# A minibinder against an ArsR/SmtB family transcription factor

The target was an ArsR/SmtB family transcription factor from Enterococcus faecium, possibly a single domain of it.

Target sequence: MNGHDRLKTELESLSDFLAALGDRKRQSILIRLLNEKSCHGLQVGELTDDTGLSRPAVSHHLKILKDADLLEVREEGTKNFYDKVHI

Starting minibinder: DLEEEMEEFKEVVKELKENAYRRGVSLEDFEALLSVIKRKVRRAVRRLIGLAPEDGGDPSEELIEQLRRFMEQADEPYYEVIVKYEELLQQ

The predicted pose of the binder on its target:
Amino acid sequence: MNGHDRLKTELESLSDFLAALGDRKRQSILIRLLNEKSCHGLQVGELTDDTGLSRPAVSHHLKILKDADLLEVREEGTKNFYDKVHI
Amino acid sequence: DLEEEMEEFKEVVKELKENAYRRGVSLEDFEALLSVIKRKVRRAVRRLIGLAPEDGGDPSEELIEQLRRFMEQADEPYYEVIVKYEELLQQ
Repeated sequence: MNGHDRLKTELESLSDFLAALGDRKRQSILIRLLNEKSCHGLQVGELTDDTGLSRPAVSHHLKILKDADLLEVREEGTKNFYDKVHI
Repeated sequence: DLEEEMEEFKEVVKELKENAYRRGVSLEDFEALLSVIKRKVRRAVRRLIGLAPEDGGDPSEELIEQLRRFMEQADEPYYEVIVKYEELLQQ
């Protein structure tokens, strides 16, 4: 990939990151994860209950946030636990 | 266009402040979220600055100046938002 293509890719990556943060529903999910005091994280079902969004919608938003590196996922058996990104 | 991205960044941070406040997020947790966002944006801008000289020519110079302005302004909005968040919590 040449320098021009890398520049374009980096600009698109920045734009995608801001777009990931710019959705009110995704912000609500991210903030719910911030308010969770346990270190265990939350499952999709808990996020659907707290946000009022459908399970497919929550799963969709979680993938977008994960791809933007705004949350972490931990797999335990068949369950996925979502947590805020730690500093 | 970086000017559009800077405006979107400012709006996103403002929306996050309002949403975090309504949900009772502590100042410490809000600062931590902003630090993650700030770090990712700054890293992306630094990569863009490092790539811009490889293009050469007038568009690269304009892009470098826009990136420089973006970096200079990124810290200022964060401080402003944090101060305003702290003021809201003290009400």

Nothing here was measured: all structures and binding effects were predicted by computation.

## The hydrophobic centre and its borders

Trial 1 introduced I37M/R47V, and predicted target engagement fell far below that of the reference (the best design so far, here the starting one). Binder Ile37 had rested against target Phe17 and Leu21, while binder Arg47 had formed a salt bridge with target Glu10. The variant could not be placed reliably, so the fault could lie with the more flexible methionine, the missing charge or both.

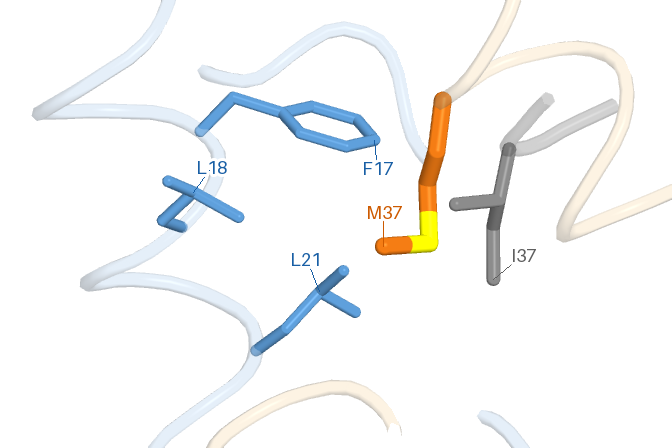
I37M beside target Phe17, Leu18 and Leu21, with the old side chain gray, the new one orange and target residues blue. Throughout, dashed lines are the polar contacts of just the one model drawn; the text goes by what most predictions agree on, which may be fewer bonds.

Trial 2 assessed V12I/A44S, and the binder was predicted to outperform the reference. Binder Ile12 kept valine's contact with target Leu21 and also reached Leu18 and Gly22. Binder Ser44 stayed against target Leu14 and added a hydrogen bond to Glu10, while binder Glu8 loosened from target Leu18. Fuller hydrophobic packing and the new hydroxyl may each have helped. Both mutations were carried forward.

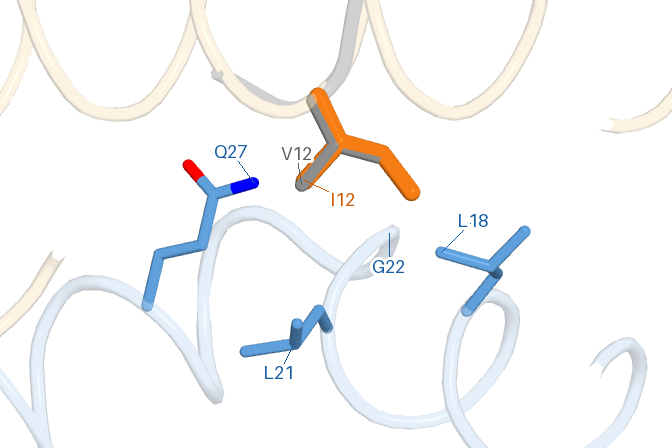
V12I with target Leu18, Leu21, Gly22 and Gln27.

Given A32L/V41G in trial 3, the binder was expected to bind far worse, and no dependable complex emerged. Binder Ala32 had touched target Ile87, and binder Val41 had covered target Leu14 and Phe17. Leucine may have crowded the first site, while glycine removed a hydrophobic side chain and may have destabilised helix 2.

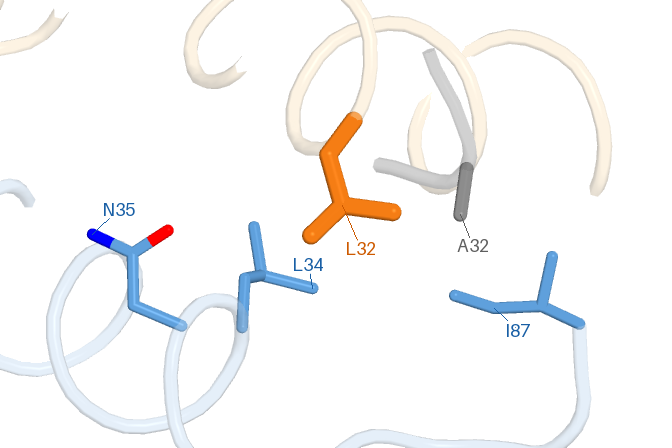
A32L near target Leu34, Asn35 and Ile87.

For the L16A/R23K variant in trial 4, predicted affinity declined sharply. Binder Leu16 had lain against target Gln27, and binder Arg23 against target Ile31, with a backbone hydrogen bond to Asn35. Alanine offers much less packing surface than leucine, a plausible cost, but the variant's position was uncertain and neither mutation was tested alone.

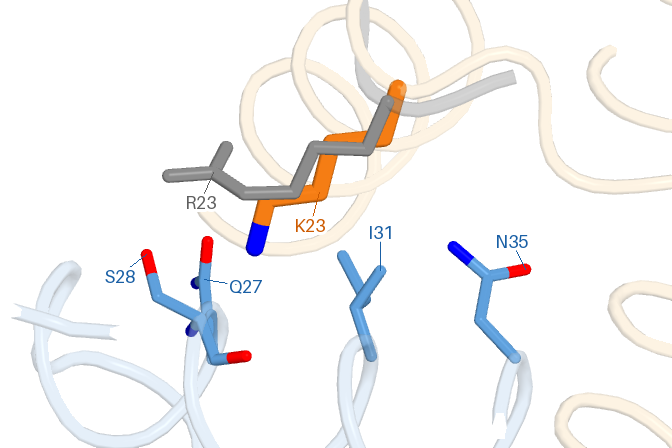
R23K laid onto the earlier design's pose, with target Gln27, Ser28, Ile31 and Asn35.

## Helix 1 and the edges of the site

Carrying E8L/E15D in trial 5, the modelled complex appeared about as stable as the reference, which was retained. Binder Leu8 settled onto target Leu18, which glutamate had only grazed. At binder position 15, the shorter aspartate exchanged a hydrogen bond to target Gln27 for a salt bridge with Arg24. Binder Lys40 also gained a hydrogen bond to the backbone of target Asp69, yet these changes brought no net benefit.

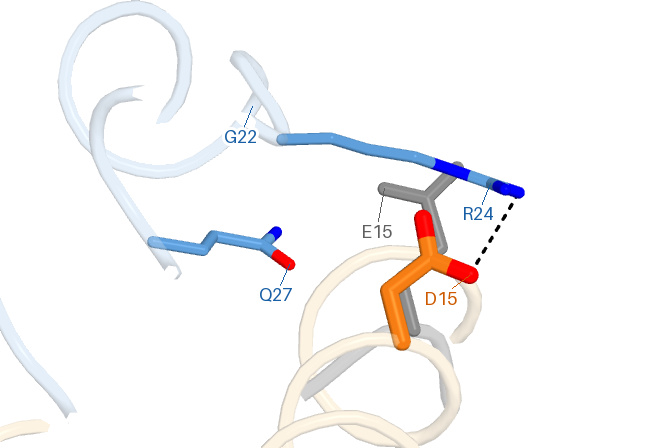
E15D beside target Gly22, Arg24 and Gln27.

In trial 6, L16F/D55I reduced predicted engagement. Binder Phe16 reached beyond target Gln27 to Leu21, Leu30 and Ile31, but binder Leu33 and Ile37 lost target Leu30 and Phe17 respectively, suggesting that the ring displaced its neighbours. Binder Ile55 still lay against target His4 and Leu7, without aspartate's hydrogen bonding to His4. Either change could have been costly.

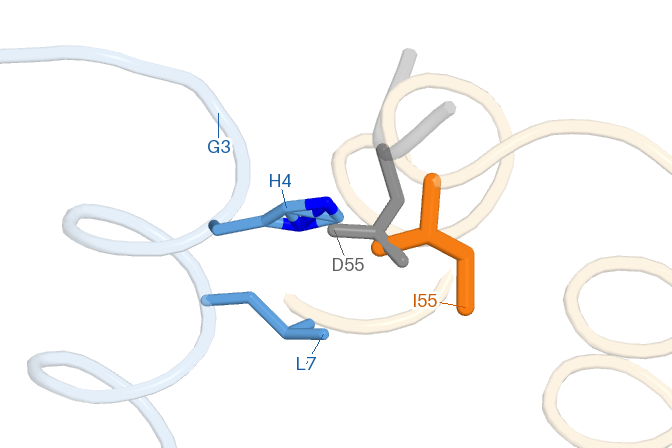
D55I with target Gly3, His4 and Leu7.

Trial 7 assessed E5T/V25L; the binder was predicted to perform like the reference and was not kept. Binder Glu5 had hydrogen bonded to target Ser15 and leaned on Leu18, whereas the shorter threonine only brushed Leu18. In the binder's loop, Leu25 reached target Leu34, and nearby binder Asn19 and Arg23 picked up target Ser28. Gains and losses may have cancelled.

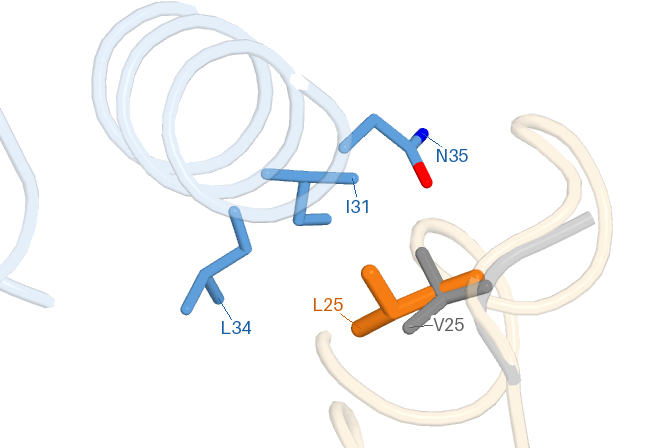
V25L near target Ile31, Leu34 and Asn35.

With L33V/S35I in trial 8, the binder was expected to bind far worse. Shortening binder Leu33 preserved contact with target Leu34 but gave up Leu30, and binder Glu15 lost its hydrogen bond to target Gln27. New packing of binder Ile35 on target Ile87 and binder Leu16 on target Ile31 did not compensate. Both new residues are beta-branched, which may also have suited helix 2 poorly.

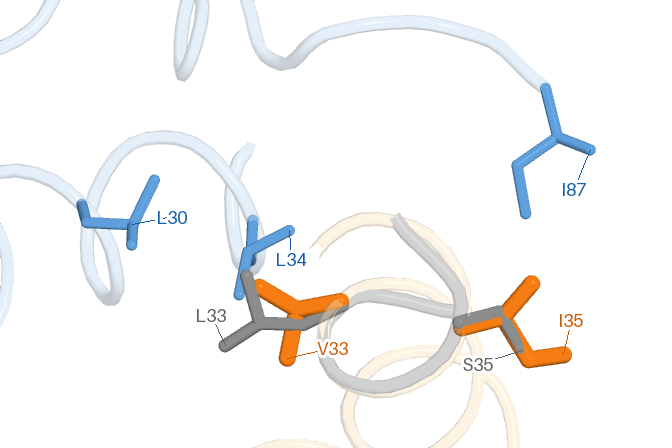
L33V/S35I with target Leu30, Leu34 and Ile87.

For the R23E/A52V variant in trial 9, predicted affinity held steady, and the reference stood. Despite the reversed charge, binder Glu23 kept both the packing on target Ile31 and the backbone hydrogen bond to Asn35, suggesting that this position did not need a positive charge. Binder Val52 made no lasting target contact, and binder Asp55 lost some hydrogen bonding to target His4.

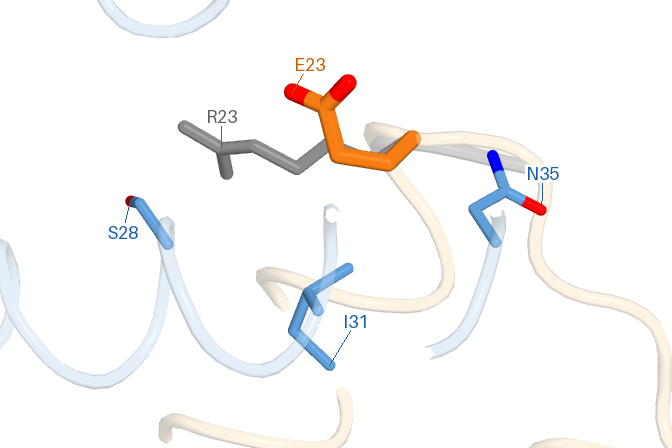
R23E beside target Ser28, Ile31 and Asn35.

Carrying E15Q/F70W in trial 10, the modelled complex looked as stable as the reference, and neither mutation was adopted. Binder Gln15 preserved the hydrogen bond to target Gln27 and lay against Arg24, so a neutral amide seemed an adequate substitute. In helix 3, binder Phe70 had only skimmed target Leu14, and the larger tryptophan found no consistent contact.

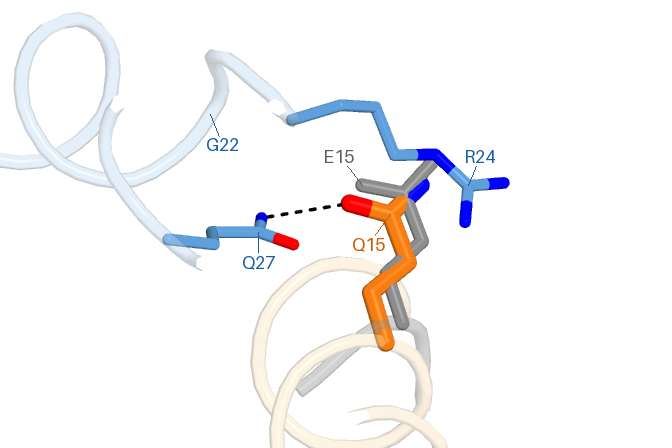
E15Q with target Gly22, Arg24 and Gln27.

In trial 11, N19L/D55A improved predicted engagement. Where binder Asn19 had made only glancing contacts, leucine packed against target Gln27, Ser28 and Ile31. Nearby, binder Leu16 gained target Ile31, and binder Glu15 formed a salt bridge with target Arg24. Binder Ala55 gave up the hydrogen bonding to target His4, and binder Leu33 slipped off target Leu30. Closer packing along helix 1 plausibly outweighed these losses, although the mutations were not separated. Both entered the reference.

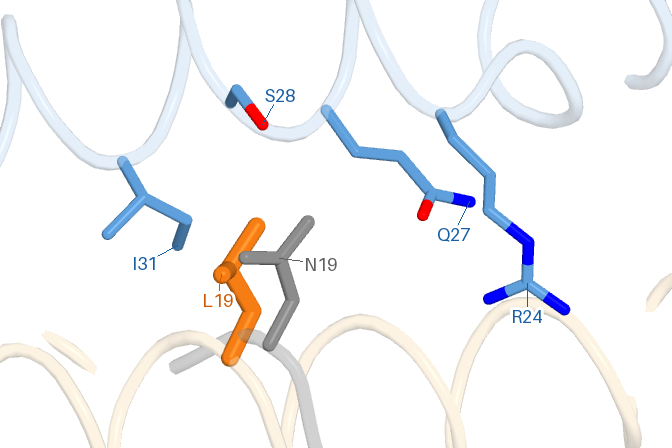
N19L among target Arg24, Gln27, Ser28 and Ile31.

## The contact faces of helices 1 and 2

Trial 12 assessed D29S/L48M; predicted performance matched the reference, which stayed in place. Binder Ser29 remained against target Leu34 but lacked aspartate's salt bridge to Lys84. Binder Met48 retained leucine's contacts with target Glu10 and Leu11 and added Leu7. Another long hydrophobic side chain thus seemed acceptable at position 48, and the salt bridge was either dispensable or compensated for.

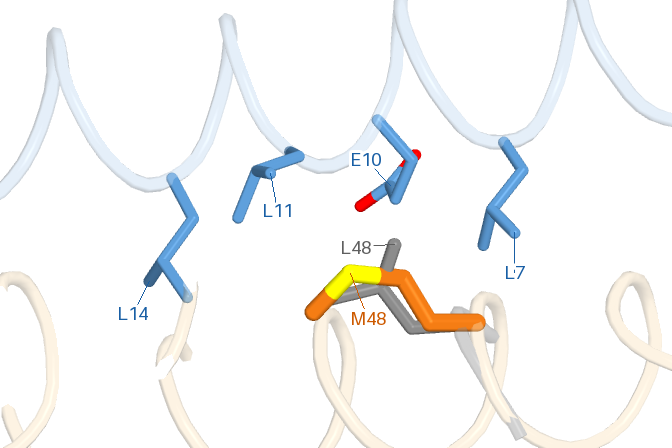
L48M with target Leu7, Glu10, Leu11 and Leu14.

Given A32M/L48D in trial 13, the binder was expected to bind far worse, and it had no reliable placement. Binder Leu48 had sat against target Glu10 and Leu11, so aspartate would probably bury a negative charge beside another. Binder Ala32 had only brushed target Ile87. As in trial 3, enlarging it accompanied a steep fall, but again alongside another potentially disruptive mutation.

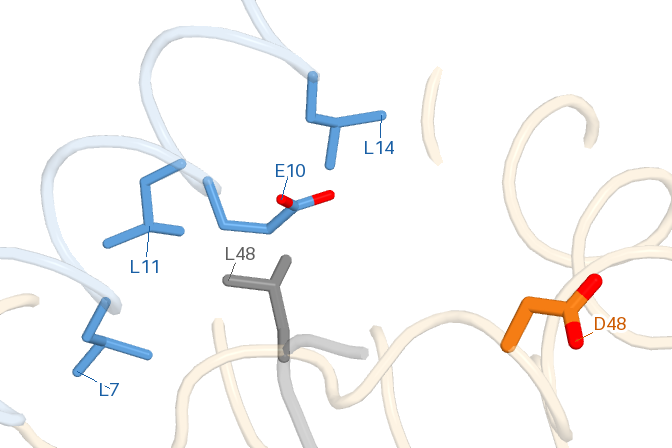
L48D laid onto the earlier design's pose, with target Leu7, Glu10, Leu11 and Leu14.

For the E8F/R47K variant in trial 14, predicted affinity was essentially unchanged, and the reference remained. Binder Phe8 spread from target Leu18 onto Ala19 and Gly22. Binder Lys47 still touched target Glu10, but without arginine's salt bridge. Extra hydrophobic coverage may have balanced that loss, or both changes may have mattered little.

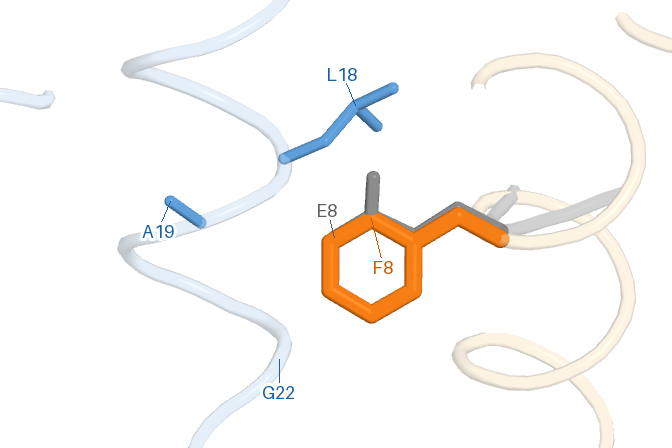
E8F beside target Leu18, Ala19 and Gly22.

Carrying I12F/E15D in trial 15, the modelled complex appeared far less stable than the reference. Binder Phe12 kept target Leu21 and reached Gln27, but abandoned Leu18 and Gly22. Binder Asp15 held the salt bridge to target Arg24 while losing the hydrogen bond to Gln27. Because E15D had been tolerated in trial 5, a poorly fitting ring was the likelier cause, though that trial used a different background.

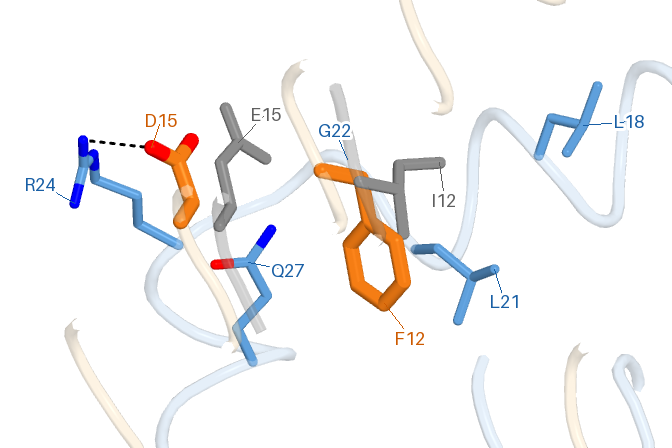
I12F/E15D with target Leu18, Leu21, Gly22, Arg24 and Gln27.

In trial 16, A20I/R47K greatly reduced predicted engagement and left the binding mode unresolved. Binder Ala20 had scarcely reached target Ile31, while binder Arg47 had paired with target Glu10. Since R47K had been tolerated in trial 14, isoleucine may have been too bulky at position 20. However, E8F could have masked a cost of lysine in that trial.

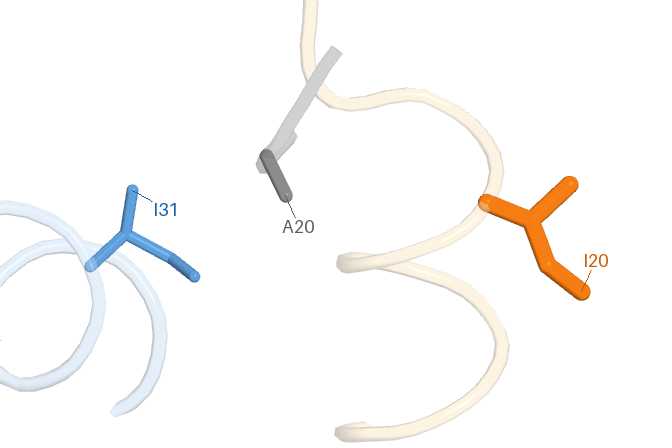
A20I laid onto the earlier design's pose, with target Ile31.

Trial 17 assessed L16M/F30V, and the binder was predicted to underperform the reference. Binder Met16 kept target Gln27 but traded Ile31 for Leu30. Binder position 30 hardly met target Leu34 with either side chain. Elsewhere, binder Arg23, Asp29 and Val36 lost their links to target Asn35, Lys84 and Ile87 respectively, suggesting that one or both mutations had shifted this end of the binder.

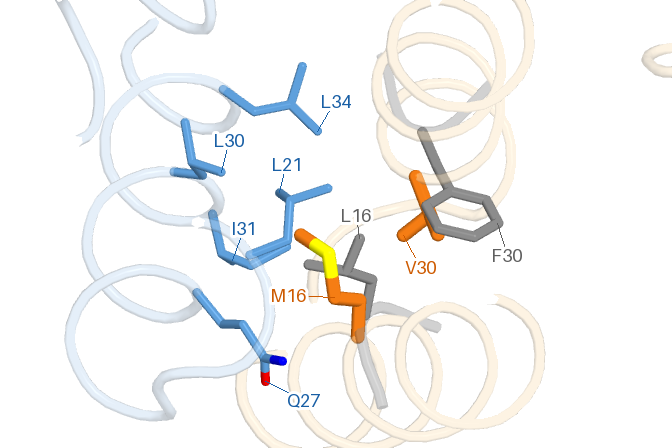
L16M/F30V with target Leu21, Gln27, Leu30, Ile31 and Leu34.

With K40P/E62K in trial 18, the binder was expected to bind far worse, and no convincing complex was found. Binder Lys40 had lain against target Phe17 and formed a salt bridge with Asp69, whereas binder Glu62 had no persistent target contact. Proline removed the charge and probably distorted helix 2, although an effect of the charge reversal in helix 3 could not be excluded.

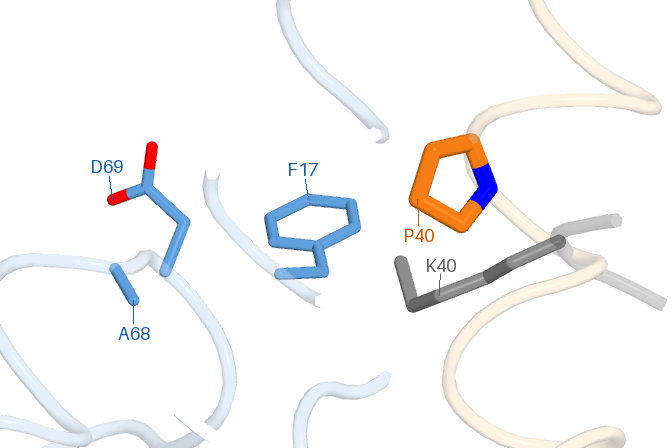
K40P near target Phe17, Ala68 and Asp69.

For the E15K/R39A variant in trial 19, predicted affinity declined steeply, and the binder's placement became uncertain. Binder Glu15 had paired with target Arg24 and hydrogen bonded to Gln27. Lysine may have repelled that arginine, consistent with the earlier tolerance of neutral glutamine. Binder Arg39 had only grazed target Ile87, but its loss may also have contributed.

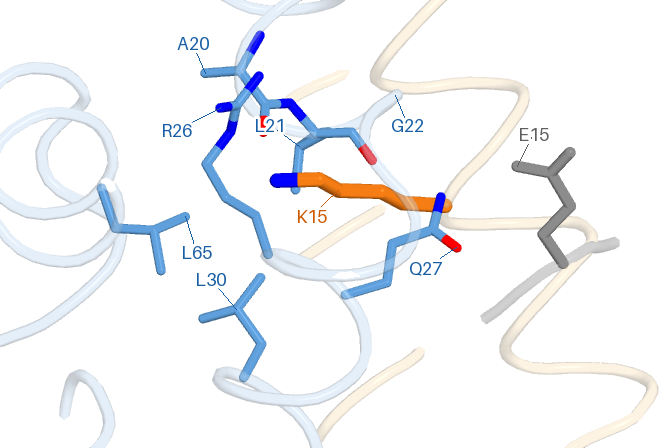
E15K laid onto the earlier design's pose, with target residues including Leu21, Gly22, Arg26 and Gln27.

## The whole interface

The best design came from trial 11, carried V12I/N19L/A44S/D55A, and was predicted to bind far better than the start, with a confidently modelled interface.

Final sequence: DLEEEMEEFKEIVKELKELAYRRGVSLEDFEALLSVIKRKVRRSVRRLIGLAPEAGGDPSEELIEQLRRFMEQADEPYYEVIVKYEELLQQ

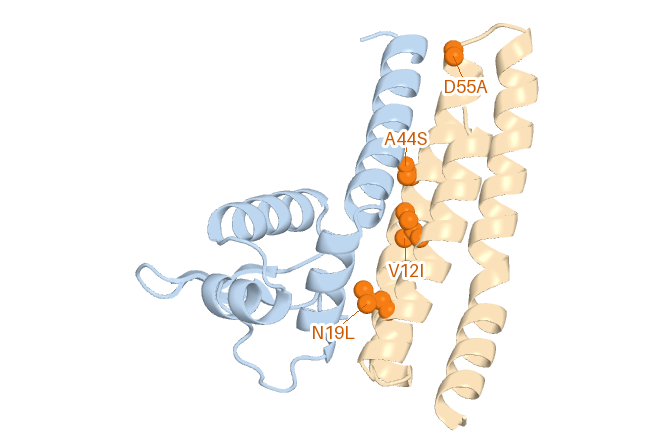
The final complex, with the target pale blue, the binder pale orange and side chains that differ from the start as orange spheres.

The predictions favored a hydrophobic face on binder helices 1 and 2, though mutations came in pairs and preferences at single positions remained inferences. Binder Phe9, Ile12, Ile37 and Val41 covered the target's Phe17, Leu18 and Leu21 patch. Binder Leu16 and Leu19 met target Gln27 and Ile31, binder Leu33 met target Leu34, and binder Leu48 met target Leu11. Medium-sized aliphatic side chains did best at binder positions 12, 16, 19 and 33, and leucine or methionine served at 48.

Around that face, the favored design had complementary polar groups: binder Glu15 for target Arg24 and Gln27, binder Lys40 for target Asp69, binder Ser44 and Arg47 for target Glu10, and binder Glu54 for target Arg6. Binder position 15 also accepted glutamine, 23 accepted glutamate, and 8 accepted hydrophobic residues without a clear gain.

The predictions disfavored binders with aromatic rings at 12 or 16, extra bulk at 20 or 32, or shortened side chains at 16, 30, 33 or 41. They also argued against a positive charge at 15, a negative charge at 48, and proline or glycine in the middle of helix 2. Added contact at one residue was not enough by itself, and several variants that gained it lost packing elsewhere.